# Side-chain swaps in a nanobody against a bacterial TPR repeat-containing protein

The nanobody covers a surface of helices and loops on a bacterial TPR repeat-containing protein, where aromatic and aliphatic side chains lie among charged, mostly acidic ones.

Target: MAELPDSIYGEIKRLCAVGDEHAERQAYPNAVASYWAAWDLLPEPKTEWNAATWILVAIGDANYLGEDYVAGRDNLSYAMRCPGAIGNPFIHLRLGQCQFEIGNFERAADELMRAYMGEGREIFDEDDPKYFQFLASRATDIQ

Starting nanobody: DVQLQASGGGSVQAGGSLRLSCVASQNIDDFIILGWYRQVPGSQRERVALILFRYTIYAGSVEGRFTISRDNAKNSIYLQMNNLKPEDSAVYYCRAGRGSSYWGQGTQVTVSS

Co-folded model of the target and the binder:
Amino acid sequence: MAELPDSIYGEIKRLCAVGDEHAERQAYPNAVASYWAAWDLLPEPKTEWNAATWILVAIGDANYLGEDYVAGRDNLSYAMRCPGAIGNPFIHLRLGQCQFEIGNFERAADELMRAYMGEGREIFDEDDPKYFQFLASRATDIQ
Amino acid sequence: DVQLQASGGGSVQAGGSLRLSCVASQNIDDFIILGWYRQVPGSQRERVALILFRYTIYAGSVEGRFTISRDNAKNSIYLQMNNLKPEDSAVYYCRAGRGSSYWGQGTQVTVSS
Repeated sequence: MAELPDSIYGEIKRLCAVGDEHAERQAYPNAVASYWAAWDLLPEPKTEWNAATWILVAIGDANYLGEDYVAGRDNLSYAMRCPGAIGNPFIHLRLGQCQFEIGNFERAADELMRAYMGEGREIFDEDDPKYFQFLASRATDIQ
Repeated sequence: DVQLQASGGGSVQAGGSLRLSCVASQNIDDFIILGWYRQVPGSQRERVALILFRYTIYAGSVEGRFTISRDNAKNSIYLQMNNLKPEDSAVYYCRAGRGSSYWGQGTQVTVSS
């Protein structure tokens, strides 16, 4: 994988930091806008960069926290095309939560199971207990 | 391919402190998974502390005593261990990656009564 030029990577990091500041203030649409600005700096094809994965995860997390579950589902699904995303327990957790909230329960169960297989029950502890309870209701080997 | 080098282990008396370090062979700015695990001979490796994206998870037995952190400028991951107890004695392994994870070779921590 080719490395991003230092100047492009530096500006991506700056825009992501701005997005992070917005997310800390719960200004999720502003956070998402800053993260998309960082995305726009990626050279084509955008999905081949390691930074692409991080940016889309940041967008999807902000979508989830801001209760834009349709956008979160779409952006986290797209992240699966990027390096290292498939099998990442956090990405599967957030995608599964978005799928749950929009009513796609079969997909939610699949994604939440992938998160559980990656890091166990404890990855669910910082969020509403309903997600783990849902997963446990659909699977026979969950503790 | 990422290589991780763990260090900072040693022997301390109960109540003491240690700081473990793990240096990556490449830039870690975009790593999503960073963590410390420990293993006592004859037991399974257990998670101690984990950074997932920007969220931190601690094992209940270490919460309030241990702090995981990262220093991207030094390509390094740290575990600050305070108020150490004999049950914290183990080989500590660092873990890091963008999705798939790489593992360090481990560093021994021994806490005496």

Residues are numbered sequentially along each chain, not by an antibody scheme. All structures and outcomes here come from computation, and none from an assay. Each design is built on and compared with the parent, the best design up to that point.

## The tip of CDR2

D30Y+I33H+F53R+R54N is predicted to weaken binding greatly. In the parent, binder Phe53 rests against target Trp54, Val57, Ala58, Asp61 and Phe90, and binder Arg54 forms a salt bridge with target Asp20. The two CDR1 residues only graze the target. The variant has no reliable pose. A charge in the largely nonpolar site and loss of the salt bridge are plausible causes, but the four swaps cannot be separated.

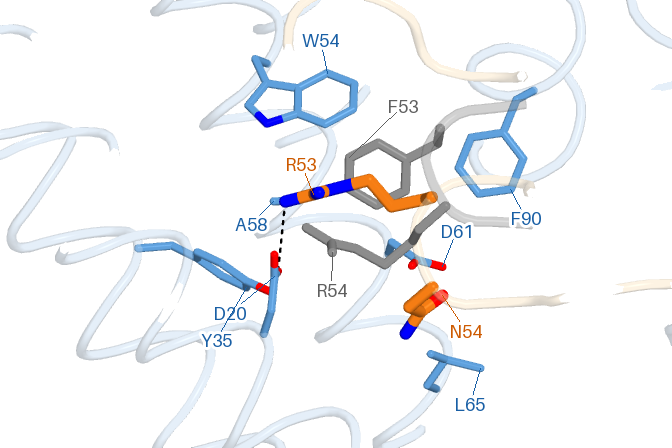
F53R and R54N near target Asp20, Trp54, Asp61 and Phe90, with old side chains in gray, new ones in orange and target residues in blue. Each close-up shows one of several predicted models, with close polar atoms joined by dashes; some don't hold up in repeat predictions, and the text doesn't count them.

Modeling suggests that, with F53M+R54L, the binder loses much of its affinity. Again it cannot be placed with confidence. Both new side chains are hydrophobic, but methionine lacks the flat ring of binder Phe53, and leucine cannot pair with target Asp20. Either loss could be responsible.

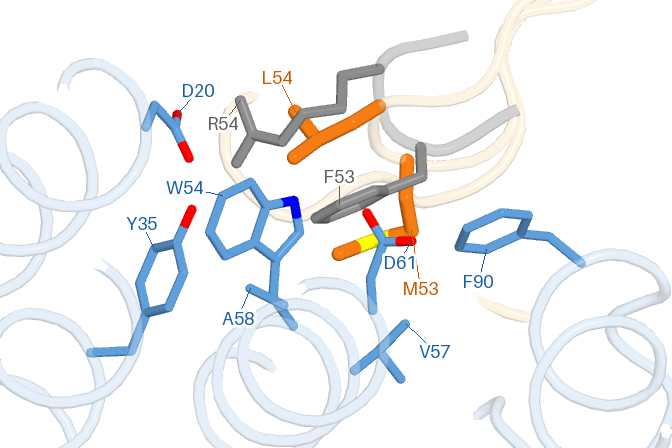
F53M and R54L near target Asp20, Trp54, Val57 and Phe90.

## CDR1 and CDR3 around target Asn88

One would expect the I32K+G99K variant to bind far more weakly than the parent. Binder Ile32 lies at the edge of target Trp54, Val57 and Ile91, and binder Gly99 brushes target Gly84 and Asn88. No dependable pose emerges, perhaps because these surroundings offer no acidic partner for a long, charged lysine.

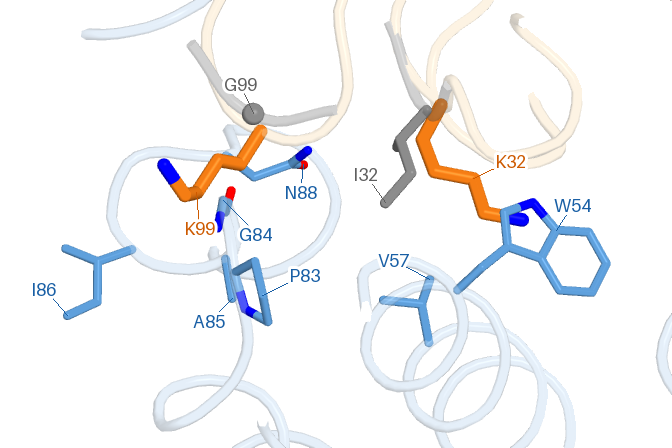
I32K and G99K laid onto the parent's pose, near target Trp54, Val57, Gly84 and Asn88.

R98N improves predicted binding. Binder Arg98 lies against target Asn50 and hydrogen-bonds through its backbone to target Asn88, whereas the asparagine contacts target Gly84. Binder Asp30 gains a hydrogen bond to the backbone of target Ala51, and binder Ile32 settles on target Val57, although binder Arg47 loses its packing against target Glu122. The shorter side chain may let CDR1 sit closer. This design becomes the parent.

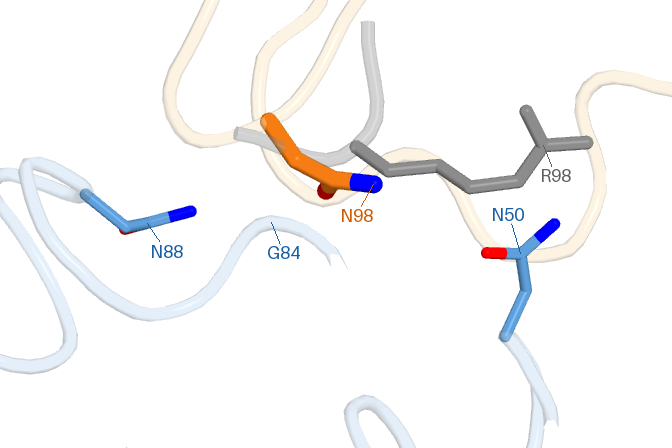
R98N with target Asn50, Gly84 and Asn88.

With I32F+I57S, modeling indicates a gain in affinity. Binder Ile32 reaches target Trp54 and Val57, and the phenylalanine extends this contact to Thr53, Asn88 and Ile91. Binder position 57 makes only glancing contact before and after. The larger ring filling a mostly nonpolar patch is the likelier cause, though it is not tested alone. Both swaps are kept, despite the loss of binder Asp30's contacts with target Ala51.

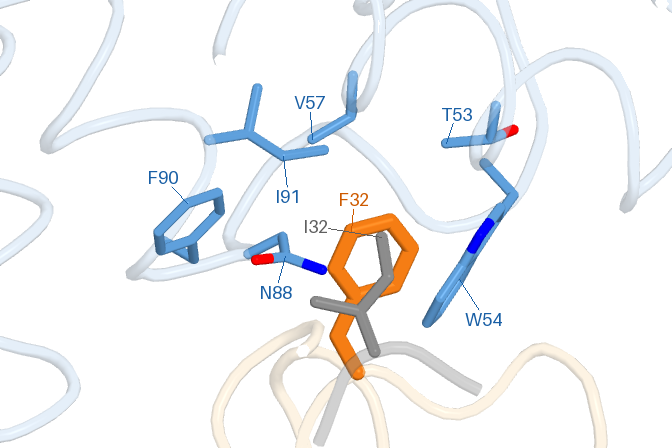
I32F with target Thr53, Trp54, Val57, Asn88, Phe90 and Ile91.

## CDR2 and CDR3 around target Phe90

The Y55R+S57R+N98Q+G99S variant would be expected to bind more weakly than the parent. Binder Tyr55 packs against target Phe90 and hydrogen-bonds to target Asp61. Arginine there gives up Asp61 for salt bridges with target Glu126 and Asp127, but also approaches the positive target Arg94. Binder Arg57 pairs with target Asp125 and Glu126, while binder Gln98 and Ser99 add contacts around target Asn88. The new salt bridges bring no net benefit, possibly because exposed ion pairs contribute little in water.

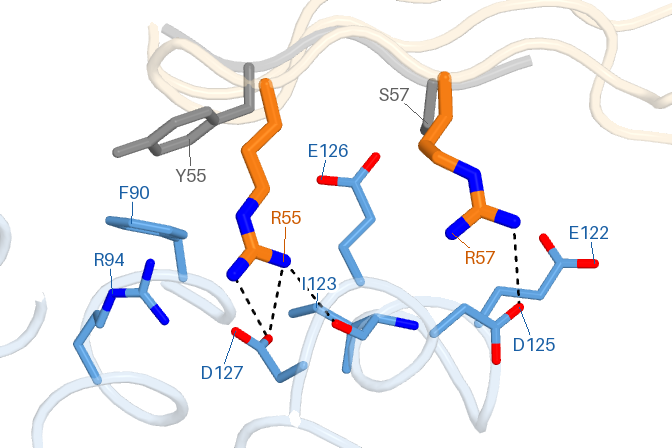
Y55R and S57R with target Phe90, Arg94, Asp125, Glu126 and Asp127.

L52I has essentially no effect on predicted binding. Leucine and isoleucine both sit against target Phe90 and Ile123, which suggests that this nonpolar site accepts either shape. The parent is unchanged.

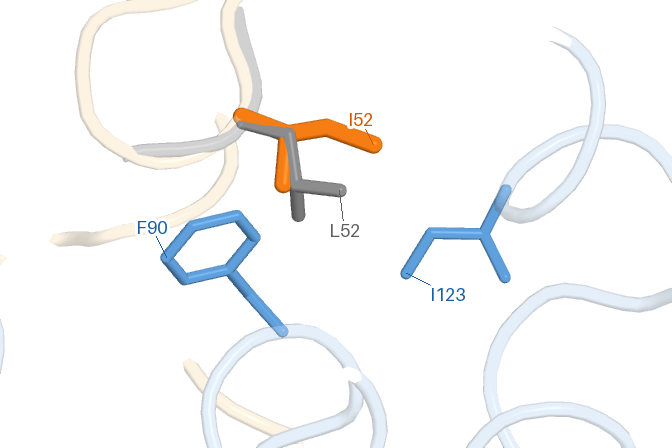
L52I with target Phe90 and Ile123.

Modeling suggests that F53Y+N98S costs the binder affinity. Binder Tyr53 touches the same target residues as the phenylalanine, and binder Ser98 rests on target Gly84. New hydrogen bonds form to target Tyr9, Gly84 and Glu119, but binder Asp29 loses its packing on target Tyr9, and binder Phe32 slips off target Ile91.

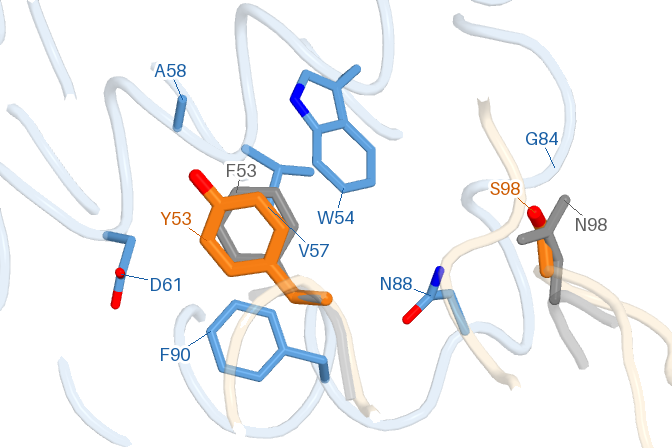
F53Y and N98S with target Trp54, Val57, Asp61, Gly84, Asn88 and Phe90.

One would expect the variant with F53Y alone to bind much more weakly than the parent. The ring keeps the same neighbors, so the contacts do not explain the drop. The added hydroxyl may be hard to accommodate in this parent's arrangement. The milder loss in the preceding design suggests that N98S partly offsets it.

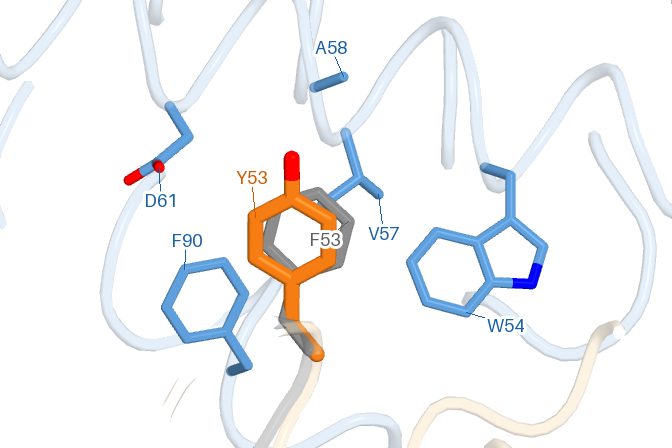
F53Y with target Trp54, Val57, Ala58, Asp61 and Phe90.

L52N+N98D is predicted to weaken binding sharply, and it yields no trustworthy pose. The first swap puts a polar amide where binder Leu52 meets target Phe90 and Ile123. The second adds a negative charge beside the target loop containing Gly84 and Asn88. Either could be costly, and neither is isolated.

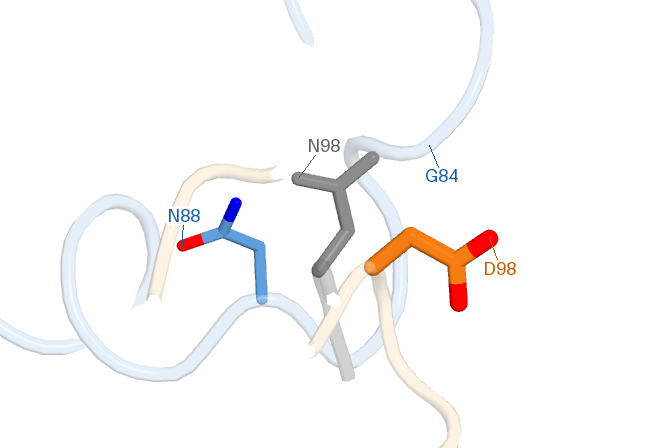
N98D laid onto the parent's pose, near target Gly84 and Asn88.

## The three loops from target Trp54 to Asp127

In the model, D30L+G99S raises the binder's affinity. Binder Asp30 contacts target Asn50, while leucine also reaches target Tyr9, Ala51 and Trp54. Binder Ser99 turns a faint contact with target Gly87 into a steady one. A hydrophobic side chain plausibly suits the two aromatic rings better than a carboxylate does. Both swaps pass into the new parent.

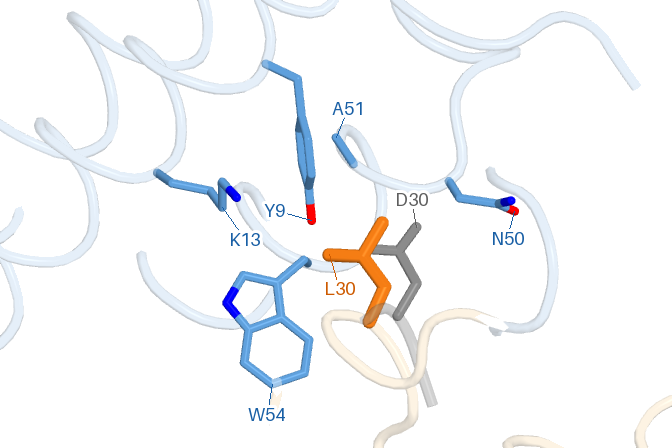
D30L with target Tyr9, Lys13, Asn50, Ala51 and Trp54.

The I28L+Y55R variant is expected to bind far more weakly than this parent. Binder position 28 has no stable target contact with either residue. Binder Arg55 again loses the tyrosine's hydrogen bond to target Asp61, and it pairs with target Asp127 while lying near target Arg94. That exchange may be unfavorable here, though an indirect effect of Leu28 on CDR1 remains possible.

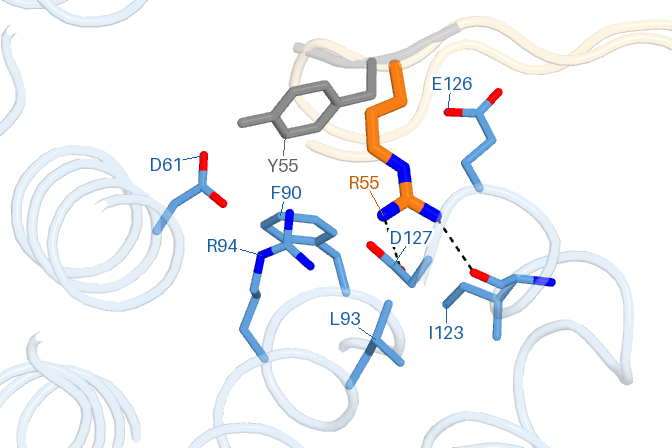
Y55R with target Asp61, Phe90, Arg94, Glu126 and Asp127.

L52I+F53Y+Y55R+G97V improves predicted binding. Binder Val97 reaches target Pro89, where glycine has no steady contact, and binder Ile52 keeps target Phe90 and Ile123. Binder Tyr53 retains target Val57, Asp61 and Phe90 but leaves Trp54 and Ala58. Binder Arg55 moves off target Asp61 and Phe90 to engage Glu126 and Asp127, still close to Arg94. In CDR1, Asp29 gains target Trp54, and Leu30 exchanges target Ala51 for Thr53 and a backbone hydrogen bond to Asn88.

F53Y and Y55R appear earlier only in designs with weaker predicted binding, so their effects seem to depend on context. G97V is the only new swap, but a joint rearrangement of CDR2 could matter as much. All four are carried forward.

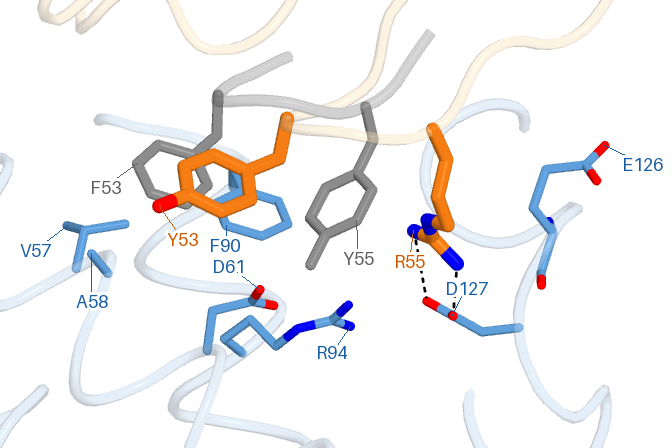
F53Y and Y55R with target Val57, Asp61, Phe90, Arg94, Glu126 and Asp127.

Modeling suggests that, with F32I+Y53E+R95Y+S99E, the binder loses a great deal of affinity. No convincing pose remains. The design removes the aromatic rings at binder positions 32 and 53 and the salt bridge from binder Arg95 to target Glu119. It also introduces two glutamates, one where Tyr53 touches the acidic target Asp61. Any of these changes could contribute.

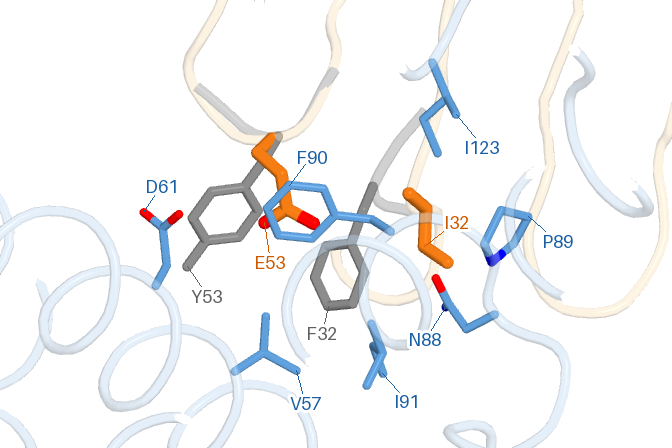
F32I and Y53E laid onto the parent's pose, near target Val57, Asp61, Asn88, Phe90 and Ile91.

One would expect the L30D variant to bind much more weakly than the parent. The restored aspartate still touches target Asn50 and hydrogen-bonds to target Trp54, but it loses leucine's packing on target Thr53 and Trp54 and the backbone hydrogen bond to Asn88. This single swap shows that the leucine matters in this parent, probably by covering nonpolar surface.

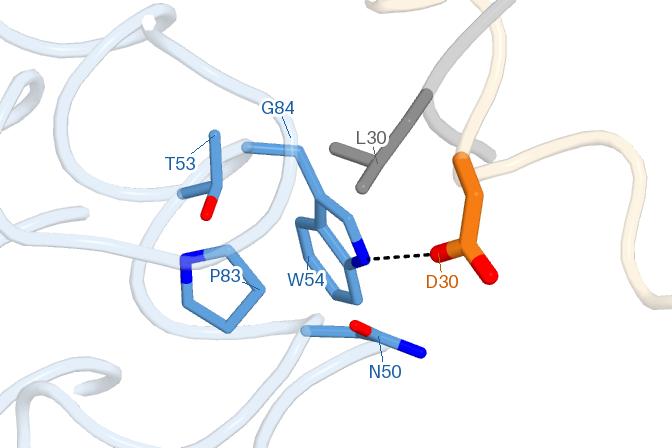
L30D with target Asn50, Thr53, Trp54, Pro83 and Gly84.

## The interface as a whole

The best design carries D30L+I32F+L52I+F53Y+Y55R+I57S+G97V+R98N+G99S. It has a confidently modeled interface and is predicted to bind far better than the starting nanobody.

Final nanobody: DVQLQASGGGSVQAGGSLRLSCVASQNIDLFFILGWYRQVPGSQRERVALIIYRRTSYAGSVEGRFTISRDNAKNSIYLQMNNLKPEDSAVYYCRAVNSSSYWGQGTQVTVSS

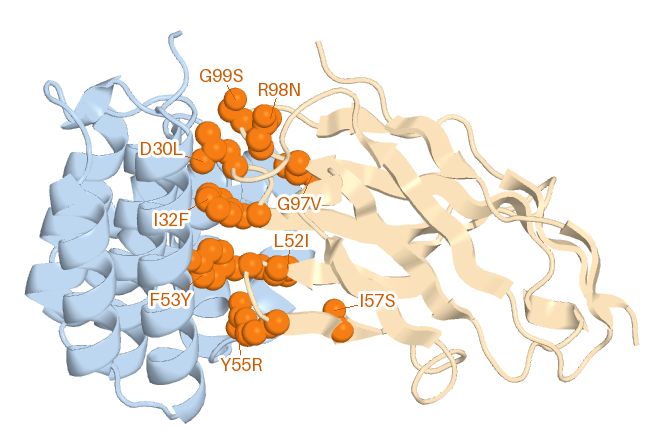
The final complex, with the target in pale blue, the binder in pale orange and the side chains that differ from the start as orange spheres.

The predictions favor a hydrophobic center spanning target Trp54, Val57, Pro89, Phe90, Ile91 and Ile123. The binder covers it with leucine at position 30, phenylalanine at 32, isoleucine at 33, leucine or isoleucine at 52, an aromatic ring at 53 and valine at 97. Beside the target's Gly84 to Asn88 loop, they favor compact, neutral residues, namely binder Asn98 and Ser99. Around the center, binder Asp29 pairs with target Lys13, and binder Arg47, Arg54 and Arg95 pair with target Glu122, Asp20 and Glu119, respectively, although none of these bridges is tested alone.

The predictions argue against aspartate at binder position 30 and, on evidence from combined swaps only, against charged or strongly polar residues at 32, 52 and 53 and charges at 99. Added salt bridges do not reliably help. Binder Tyr53 and Arg55 are favored only together and alongside Ile52 and Val97, and outside that combination the predictions prefer Phe53 and Tyr55.